The target was a DUF2442 domain-containing protein from Bacillota.

Target sequence: MTGDIVRAQPLEDTILEIEYENGEVRVVNITPFLKGSLFEPLKNDSFFRKVFVNEETGTITWPNGADLCPDVLYMHSVPVSYTQKTGRVHRSSSKTGRVQP

Starting minibinder sequence: SKLSKAHRRFLRRLMARLKKGRPMAAPEYEEHRLGNVKIRVAKGTDEILDVKVYTREDALLAAKIISKVLKKKGFSDEDIQEFIDEMFEYVKSQ

Folding the sequences together gives this model.
Amino acid sequence: MTGDIVRAQPLEDTILEIEYENGEVRVVNITPFLKGSLFEPLKNDSFFRKVFVNEETGTITWPNGADLCPDVLYMHSVPVSYTQKTGRVHRSSSKTGRVQP
Amino acid sequence: SKLSKAHRRFLRRLMARLKKGRPMAAPEYEEHRLGNVKIRVAKGTDEILDVKVYTREDALLAAKIISKVLKKKGFSDEDIQEFIDEMFEYVKSQ
């Protein structure tokens, strides 16, 4: 089991950058998750960008109640693996700043 | 508490989902049935994806399924019972 999600940043398309409480940063494309009427609105970029962290549960959610599990997201994510603080999409963080299994 | 931080979060998420009555998404799941109760469980993580409990009868049936899932994930009988008690208190208060 992973820890809580503490930050979620929408990138392009349906891609999210997610930070876990241990400092690990992951990137996940949630397109495979967008099935059913509850998740259909996330295909609209304006609505997708309204993602926020539910601090009570440590999950990410949208205003309509669509909700995604940290462990499931982690399983389908890839680490942010790049040159330390530069030149990836538009972030300063990288996995090289953290020790994580 | 006796629970690891991760175990506490798992139970917190489950209780919140029970209160909201909204499913979470996963690419693959198994469906568990008992009477009129159906519960979807994510493959790989065993996250309980949807739980709707409106009546005391539903809560009893759901408790059997949830207890099995939590036991498989390594929760103790004591921690499982504490969660089940909280679920019943919530249903009772509705």

All structures and outcomes described here were computed, and none was confirmed by experiment.

## Candidate 1

R13H+M24V+E47D greatly increased predicted affinity over the starting design, which could not be placed reliably on the target. H13, in the binder's first helix, packed against target T57, T59, D67 and C69 and hydrogen-bonded to D67. In the binder's loops, V24 lay against target D67, L68 and C69, while D47 met target C69 and V72 despite the like charge of nearby D71. Each mutation shortened a side chain, perhaps allowing a closer approach, but their contributions could not be separated. This became the working design.

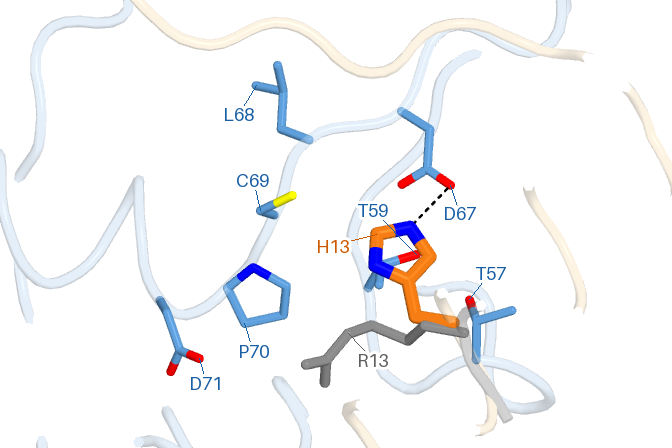
R13H, with the old side chain in gray, the new one in orange, and target residues including T57, T59, D67 and C69 in blue. In every panel, a dashed line is a polar contact in that particular model; a bond that most other predictions lack is treated as absent in the text.

## Candidate 2

With H13M, predicted affinity decreased sharply, so histidine was retained. Methionine at this helix position kept only the contact with target T59, losing T57, C69 and D67. Binder A6 also lost target T2, and binder D47 lost target V72. A flexible, nonpolar chain probably could not replace a compact ring that both packed and hydrogen-bonded.

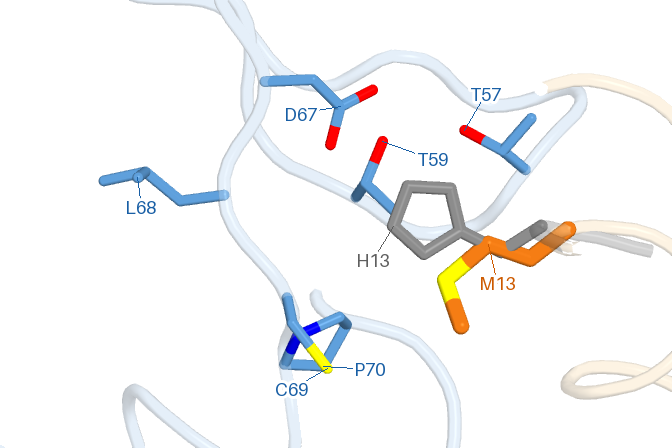
H13M beside target T57, T59, D67 and C69.

## Candidate 3

R40L caused a large decrease in predicted affinity and was discarded. R40, in the binder's second strand, had made no consistent contact with the target, yet the leucine variant had no reliable binding mode. The contacts did not explain this result.

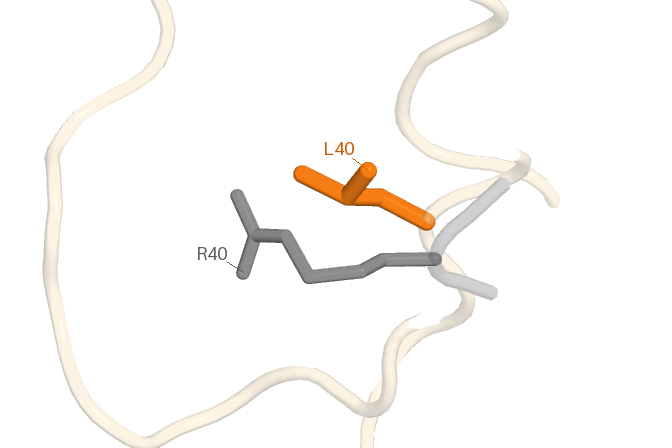
R40L overlaid on the working design's pose, with no target residue close enough to show.

## Candidate 4

Predicted affinity decreased steeply with G44T, and glycine stayed. In this binder loop, G44 had only grazed target M75, whereas threonine packed against target H76. The loop may have needed glycine's backbone freedom more than it needed an added contact.

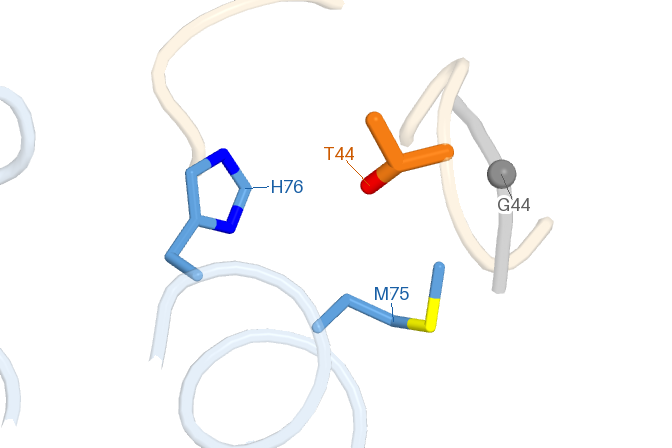
G44T near target M75 and H76.

## Candidate 5

H13S+R17K+P27I greatly decreased predicted affinity and was not kept. The complex could no longer be modelled with confidence. In the binder's first helix, H13 had bonded to target D67, while R17 had only brushed target C69. Binder loop residue P27 had rested on target P32, F33 and H76, with a backbone hydrogen bond to K35. Losing either the histidine or the proline ring was a plausible cause.

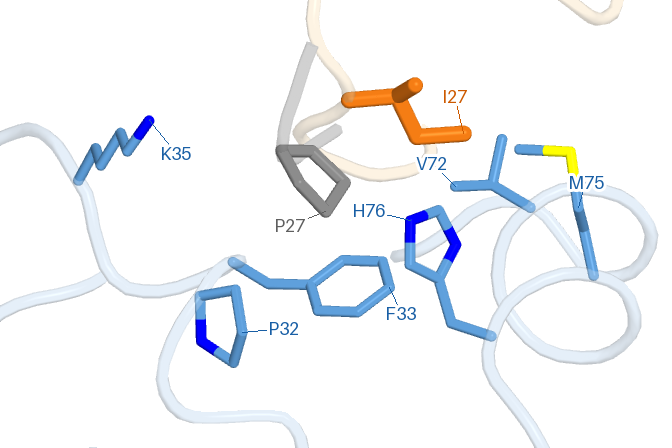
P27I overlaid on the working design's pose, near target P32, F33, K35 and H76.

## Candidate 6

A large decrease in predicted affinity followed R22L+P27M+L49I, leaving the working design unchanged. No dependable pose emerged. Of these binder loop residues, R22 had lightly touched target G65 and D67, and L49 target C69. P27 had been much more closely engaged, making its replacement the likeliest cause, though an unproven one.

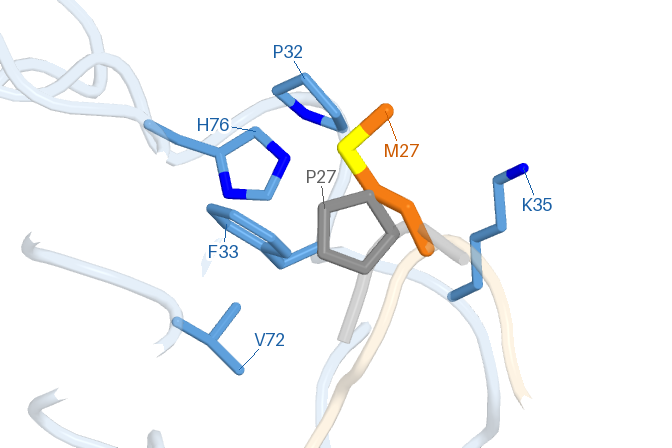
P27M with target P32, F33, K35 and H76.

## Candidate 7

For V24I+A25K, predicted affinity decreased strongly, and the pair was dropped. Binder V24 had packed against target D67, L68 and C69, and its loop neighbor A25 against target F33 and F39. The variant's placement was uncertain. Extra bulk may have crowded the loop, or a long, charged lysine may have suited the aromatic patch poorly.

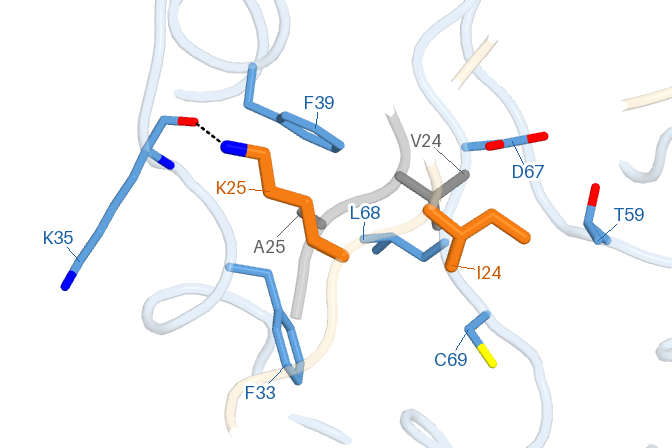
V24I+A25K among target F33, F39, D67, L68 and C69.

## Candidate 8

K5R+A26M+D47F decreased predicted affinity by a wide margin and was set aside. Binder K5, in the first helix, had skimmed target E21, while loop residues A26 and D47 had both contacted target V72. Although phenylalanine removed a negative charge near target D71, no credible complex resulted. Two larger side chains may have overfilled the space around V72.

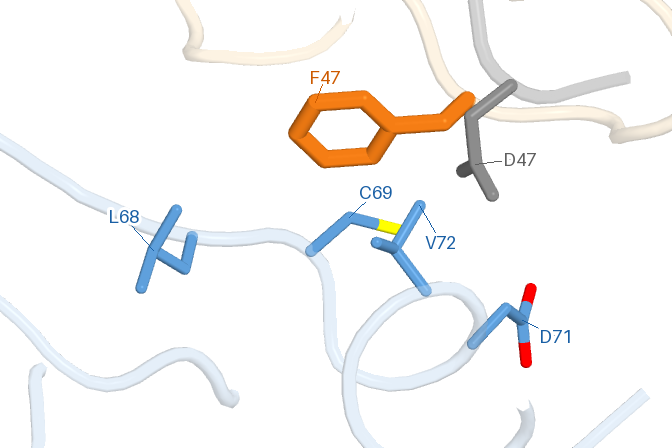
D47F beside target L68, C69, D71 and V72.

## Candidate 9

Predicted affinity decreased greatly with T45I+L49M, and neither mutation was retained. In the binder's loop, T45 had packed against target D71, V72 and M75, while L49 had been peripheral. Exchanging a small polar threonine for a larger hydrocarbon beside an aspartate may have been unfavorable, but there was no reliable pose against which to check this.

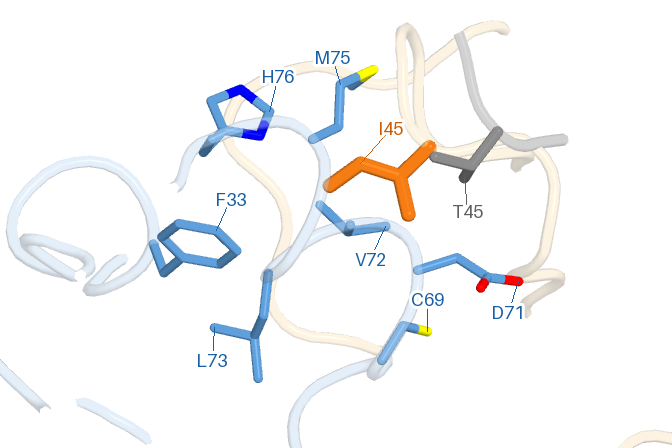
T45I overlaid on the working design's pose, near target D71, V72 and M75.

## Candidate 10

R22Q+A25T increased predicted affinity, and both loop mutations entered the working design. Binder Q22 packed against target L38, replacing arginine's faint contacts with G65 and D67. Where alanine had rested on target F33 and F39, T25 hydrogen-bonded to the F33 backbone and packed against K35 and F39. Threonine plausibly added a polar anchor with little extra bulk, although either mutation could have supplied the gain.

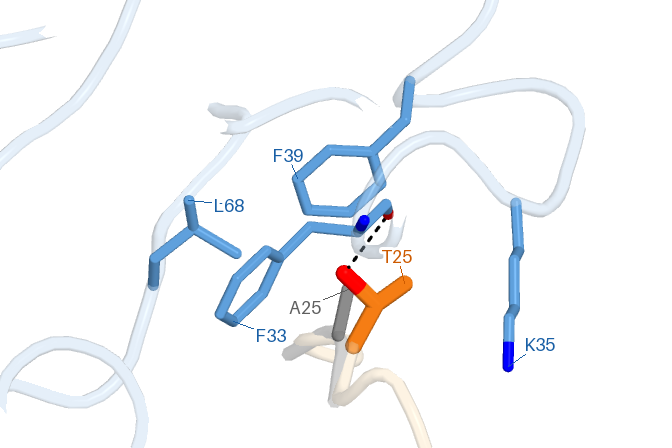
A25T with target F33, K35, F39 and L68.

## Candidate 11

P27L produced a large decrease in predicted affinity, so proline remained. Leucine still contacted target P32, F33 and H76, but the backbone hydrogen bond to target K35 disappeared, as did the packing of binder T25 against K35. This suggested that proline shaped the binder loop in a way that hydrophobic bulk alone could not, consistent with the earlier isoleucine and methionine variants.

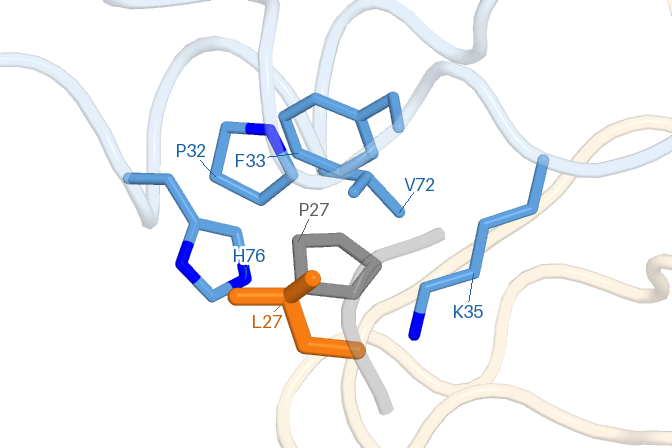
P27L near target P32, F33, K35 and H76.

## Candidate 12

With H13R+V24I, predicted affinity decreased, and the pair was not adopted. In the binder helix, R13 formed a salt bridge with target D4, bonded to the T57 backbone and packed against T57, T59 and P70, but gave up D67 and C69. Binder loop residue I24 kept target D67 and lost C69. Binder R9 also gained a salt bridge with D4 but lost its bond to the target T2 backbone, and binder A6 left target M1 and T2. The new charge pairs apparently did not offset these losses.

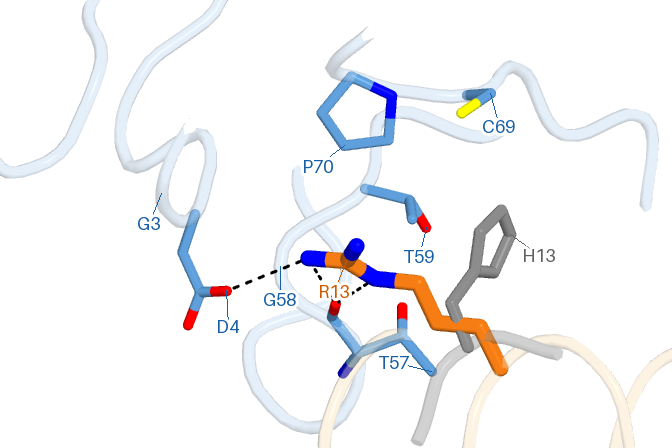
H13R beside target D4, T57, T59 and P70.

## Candidate 13

K20M sharply decreased predicted affinity and was rejected. Neither residue at this position in the binder's first helix contacted the target consistently. Binder T25 gained packing against target F33 and binder A6 lost target T2, but these indirect shifts did not readily account for so large an effect.

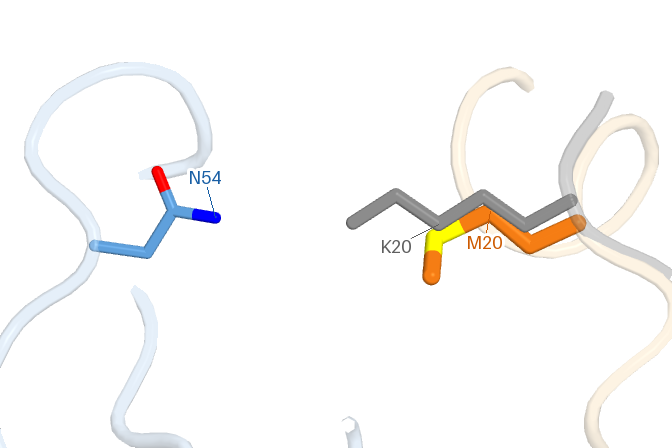
K20M with target N54.

## Candidate 14

Predicted affinity decreased strongly with F75L, and phenylalanine was kept. Binder loop residue F75 had packed against target M1, which leucine scarcely reached. Binder A6 lost target T2 and binder T25 lost target K35, although binder K73 gained a salt bridge with target D71. The broad aromatic ring probably gave the methionine a better packing surface.

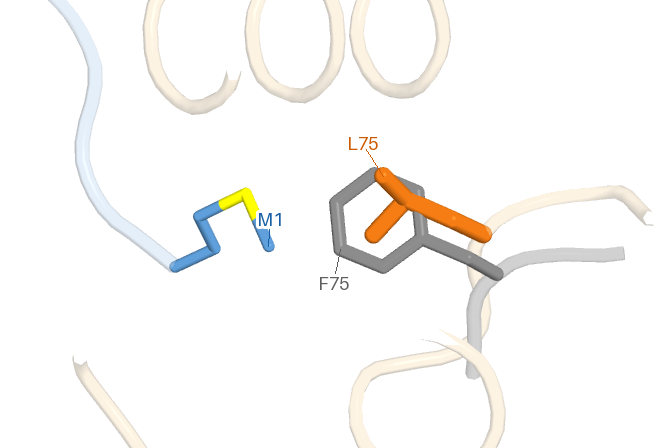
F75L next to target M1.

## Candidate 15

K5D+Q22V+G44A led to a large decrease in predicted affinity and was discarded. The binder could not be positioned reliably. Its helix residue K5 had by then formed a salt bridge with target E21, which aspartate would be expected to repel. The loop mutations replaced the glutamine lying against target L38 and the flexible glycine near target M75. Any of these changes could have contributed.

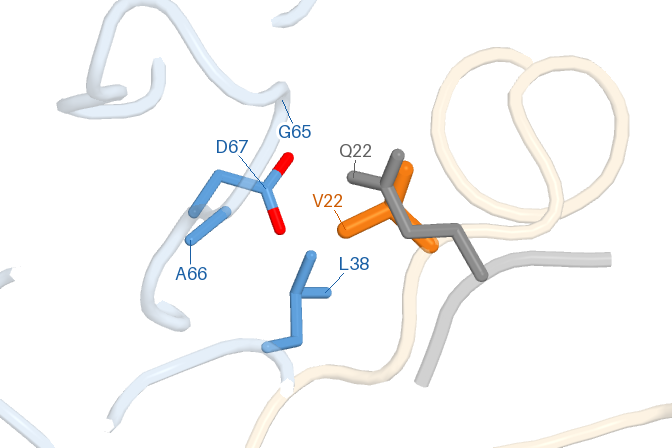
Q22V near target L38, G65, A66 and D67.

## Candidate 16

A6Y+R12H greatly decreased predicted affinity and was not carried forward. In the binder's first helix, A6 had fitted against target M1 and T2, while R12 had made a salt bridge with target D4 and a hydrogen bond to the E56 backbone. The variant lacked a convincing pose. Tyrosine may have been too bulky, or histidine too short and too weakly charged to replace arginine.

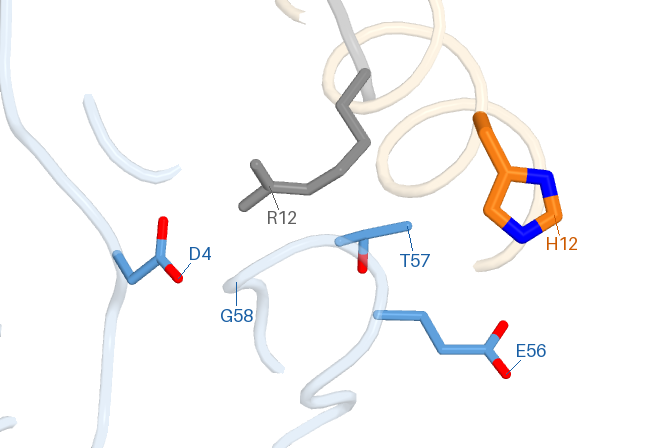
R12H overlaid on the working design's pose, near target D4 and E56.

## Candidate 17

After V24I+P27G, predicted affinity decreased steeply, and the working design stood. No well-defined complex was obtained. Glycine removed the ring that had met target P32, F33 and H76 and probably loosened the binder loop. Isoleucine added bulk beside target D67 and C69, but its own effect remained unresolved.

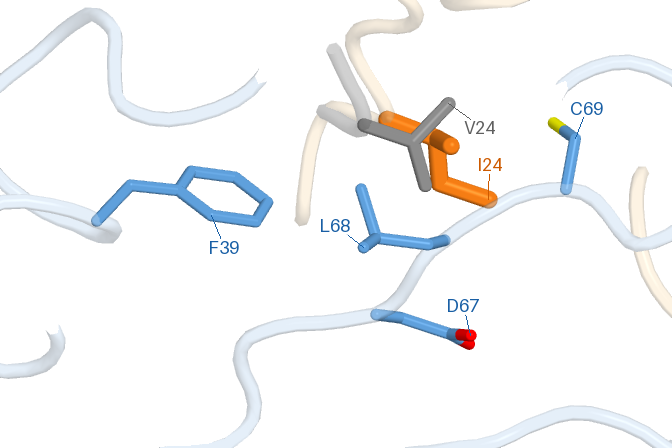
V24I overlaid on the working design's pose, near target F39, D67, L68 and C69.

## Candidate 18

T25G+T45P brought a large decrease in predicted affinity, and both loop mutations were dropped. Binder P45 preserved threonine's contacts with target D71, V72 and M75. Binder G25 lost target F33, K35 and F39, instead forming a backbone-to-backbone hydrogen bond with D67. Binder P23 gained target L38, while binder A6 lost target T2. These shifts pointed to position 25, without excluding a cost from proline.

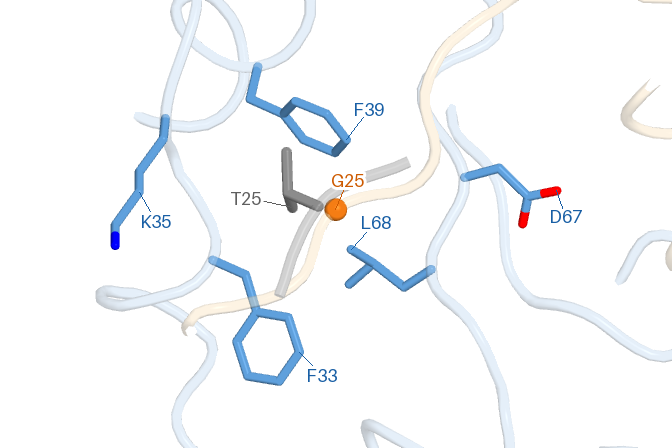
T25G among target F33, K35, F39 and D67.

## Candidate 19

Predicted affinity increased with H7Q, which joined the working design. Both histidine and glutamine, in the binder's first helix, packed against target M1. The more flexible glutamine may have fitted better, but the contacts did not reveal a reason.

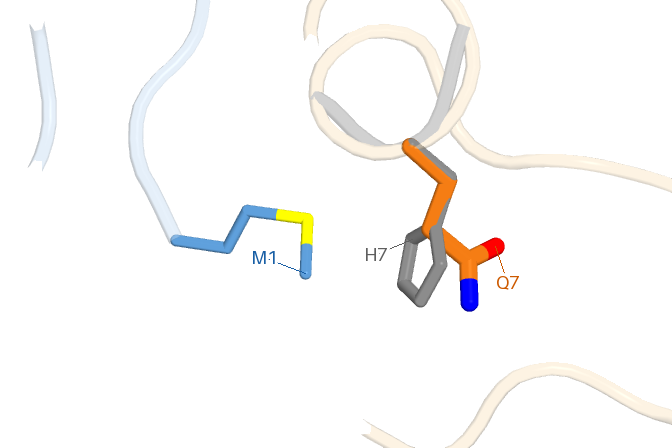
H7Q beside target M1.

## The final design and what the predictions favored

Candidate 19 was the best design overall. It carried H7Q+R13H+R22Q+M24V+A25T+E47D and had a confidently modelled interface, with predicted affinity greatly increased over the start.

Final sequence: SKLSKAQRRFLRHLMARLKKGQPVTAPEYEEHRLGNVKIRVAKGTDDILDVKVYTREDALLAAKIISKVLKKKGFSDEDIQEFIDEMFEYVKSQ

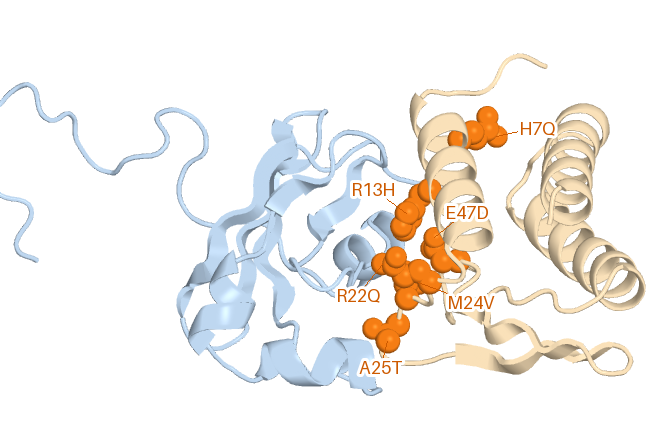
The final complex, with the target in pale blue, the binder in pale orange and side chains that differ from the start as orange spheres.

In the binder's first helix, the predictions favored a compact, hydrogen-bonding histidine at position 13, facing target T57, T59, D67 and C69. Positively charged binder R9 and R12 paired with target D71 and D4, respectively. Target M1 was surrounded by binder A6, Q7, F10, K73 and F75, where single mutations supported glutamine over histidine at 7 and an aromatic ring over leucine at 75.

In the binder's loops, the predictions favored modest size and a defined backbone. These preferences meant valine at 24 against target D67 to C69, threonine at 25 bonding to the target F33 backbone, alanine at 26 against target V72, and proline at 27 against target P32, F33 and H76. Small, polar binder T45 and D47, following a flexible G44, covered the patch around target V72. The evidence for positions 24 to 26, 45 and 47 came only from combined mutations.

The predictions argued against the tested replacements of binder H13, P27, G44 and F75 and, less directly, against bulky residues at small contact positions. They also disfavored hydrophobic substitutions at binder K20 and R40, although neither consistently touched the target. New salt bridges did not increase predicted affinity when existing packing was lost alongside them.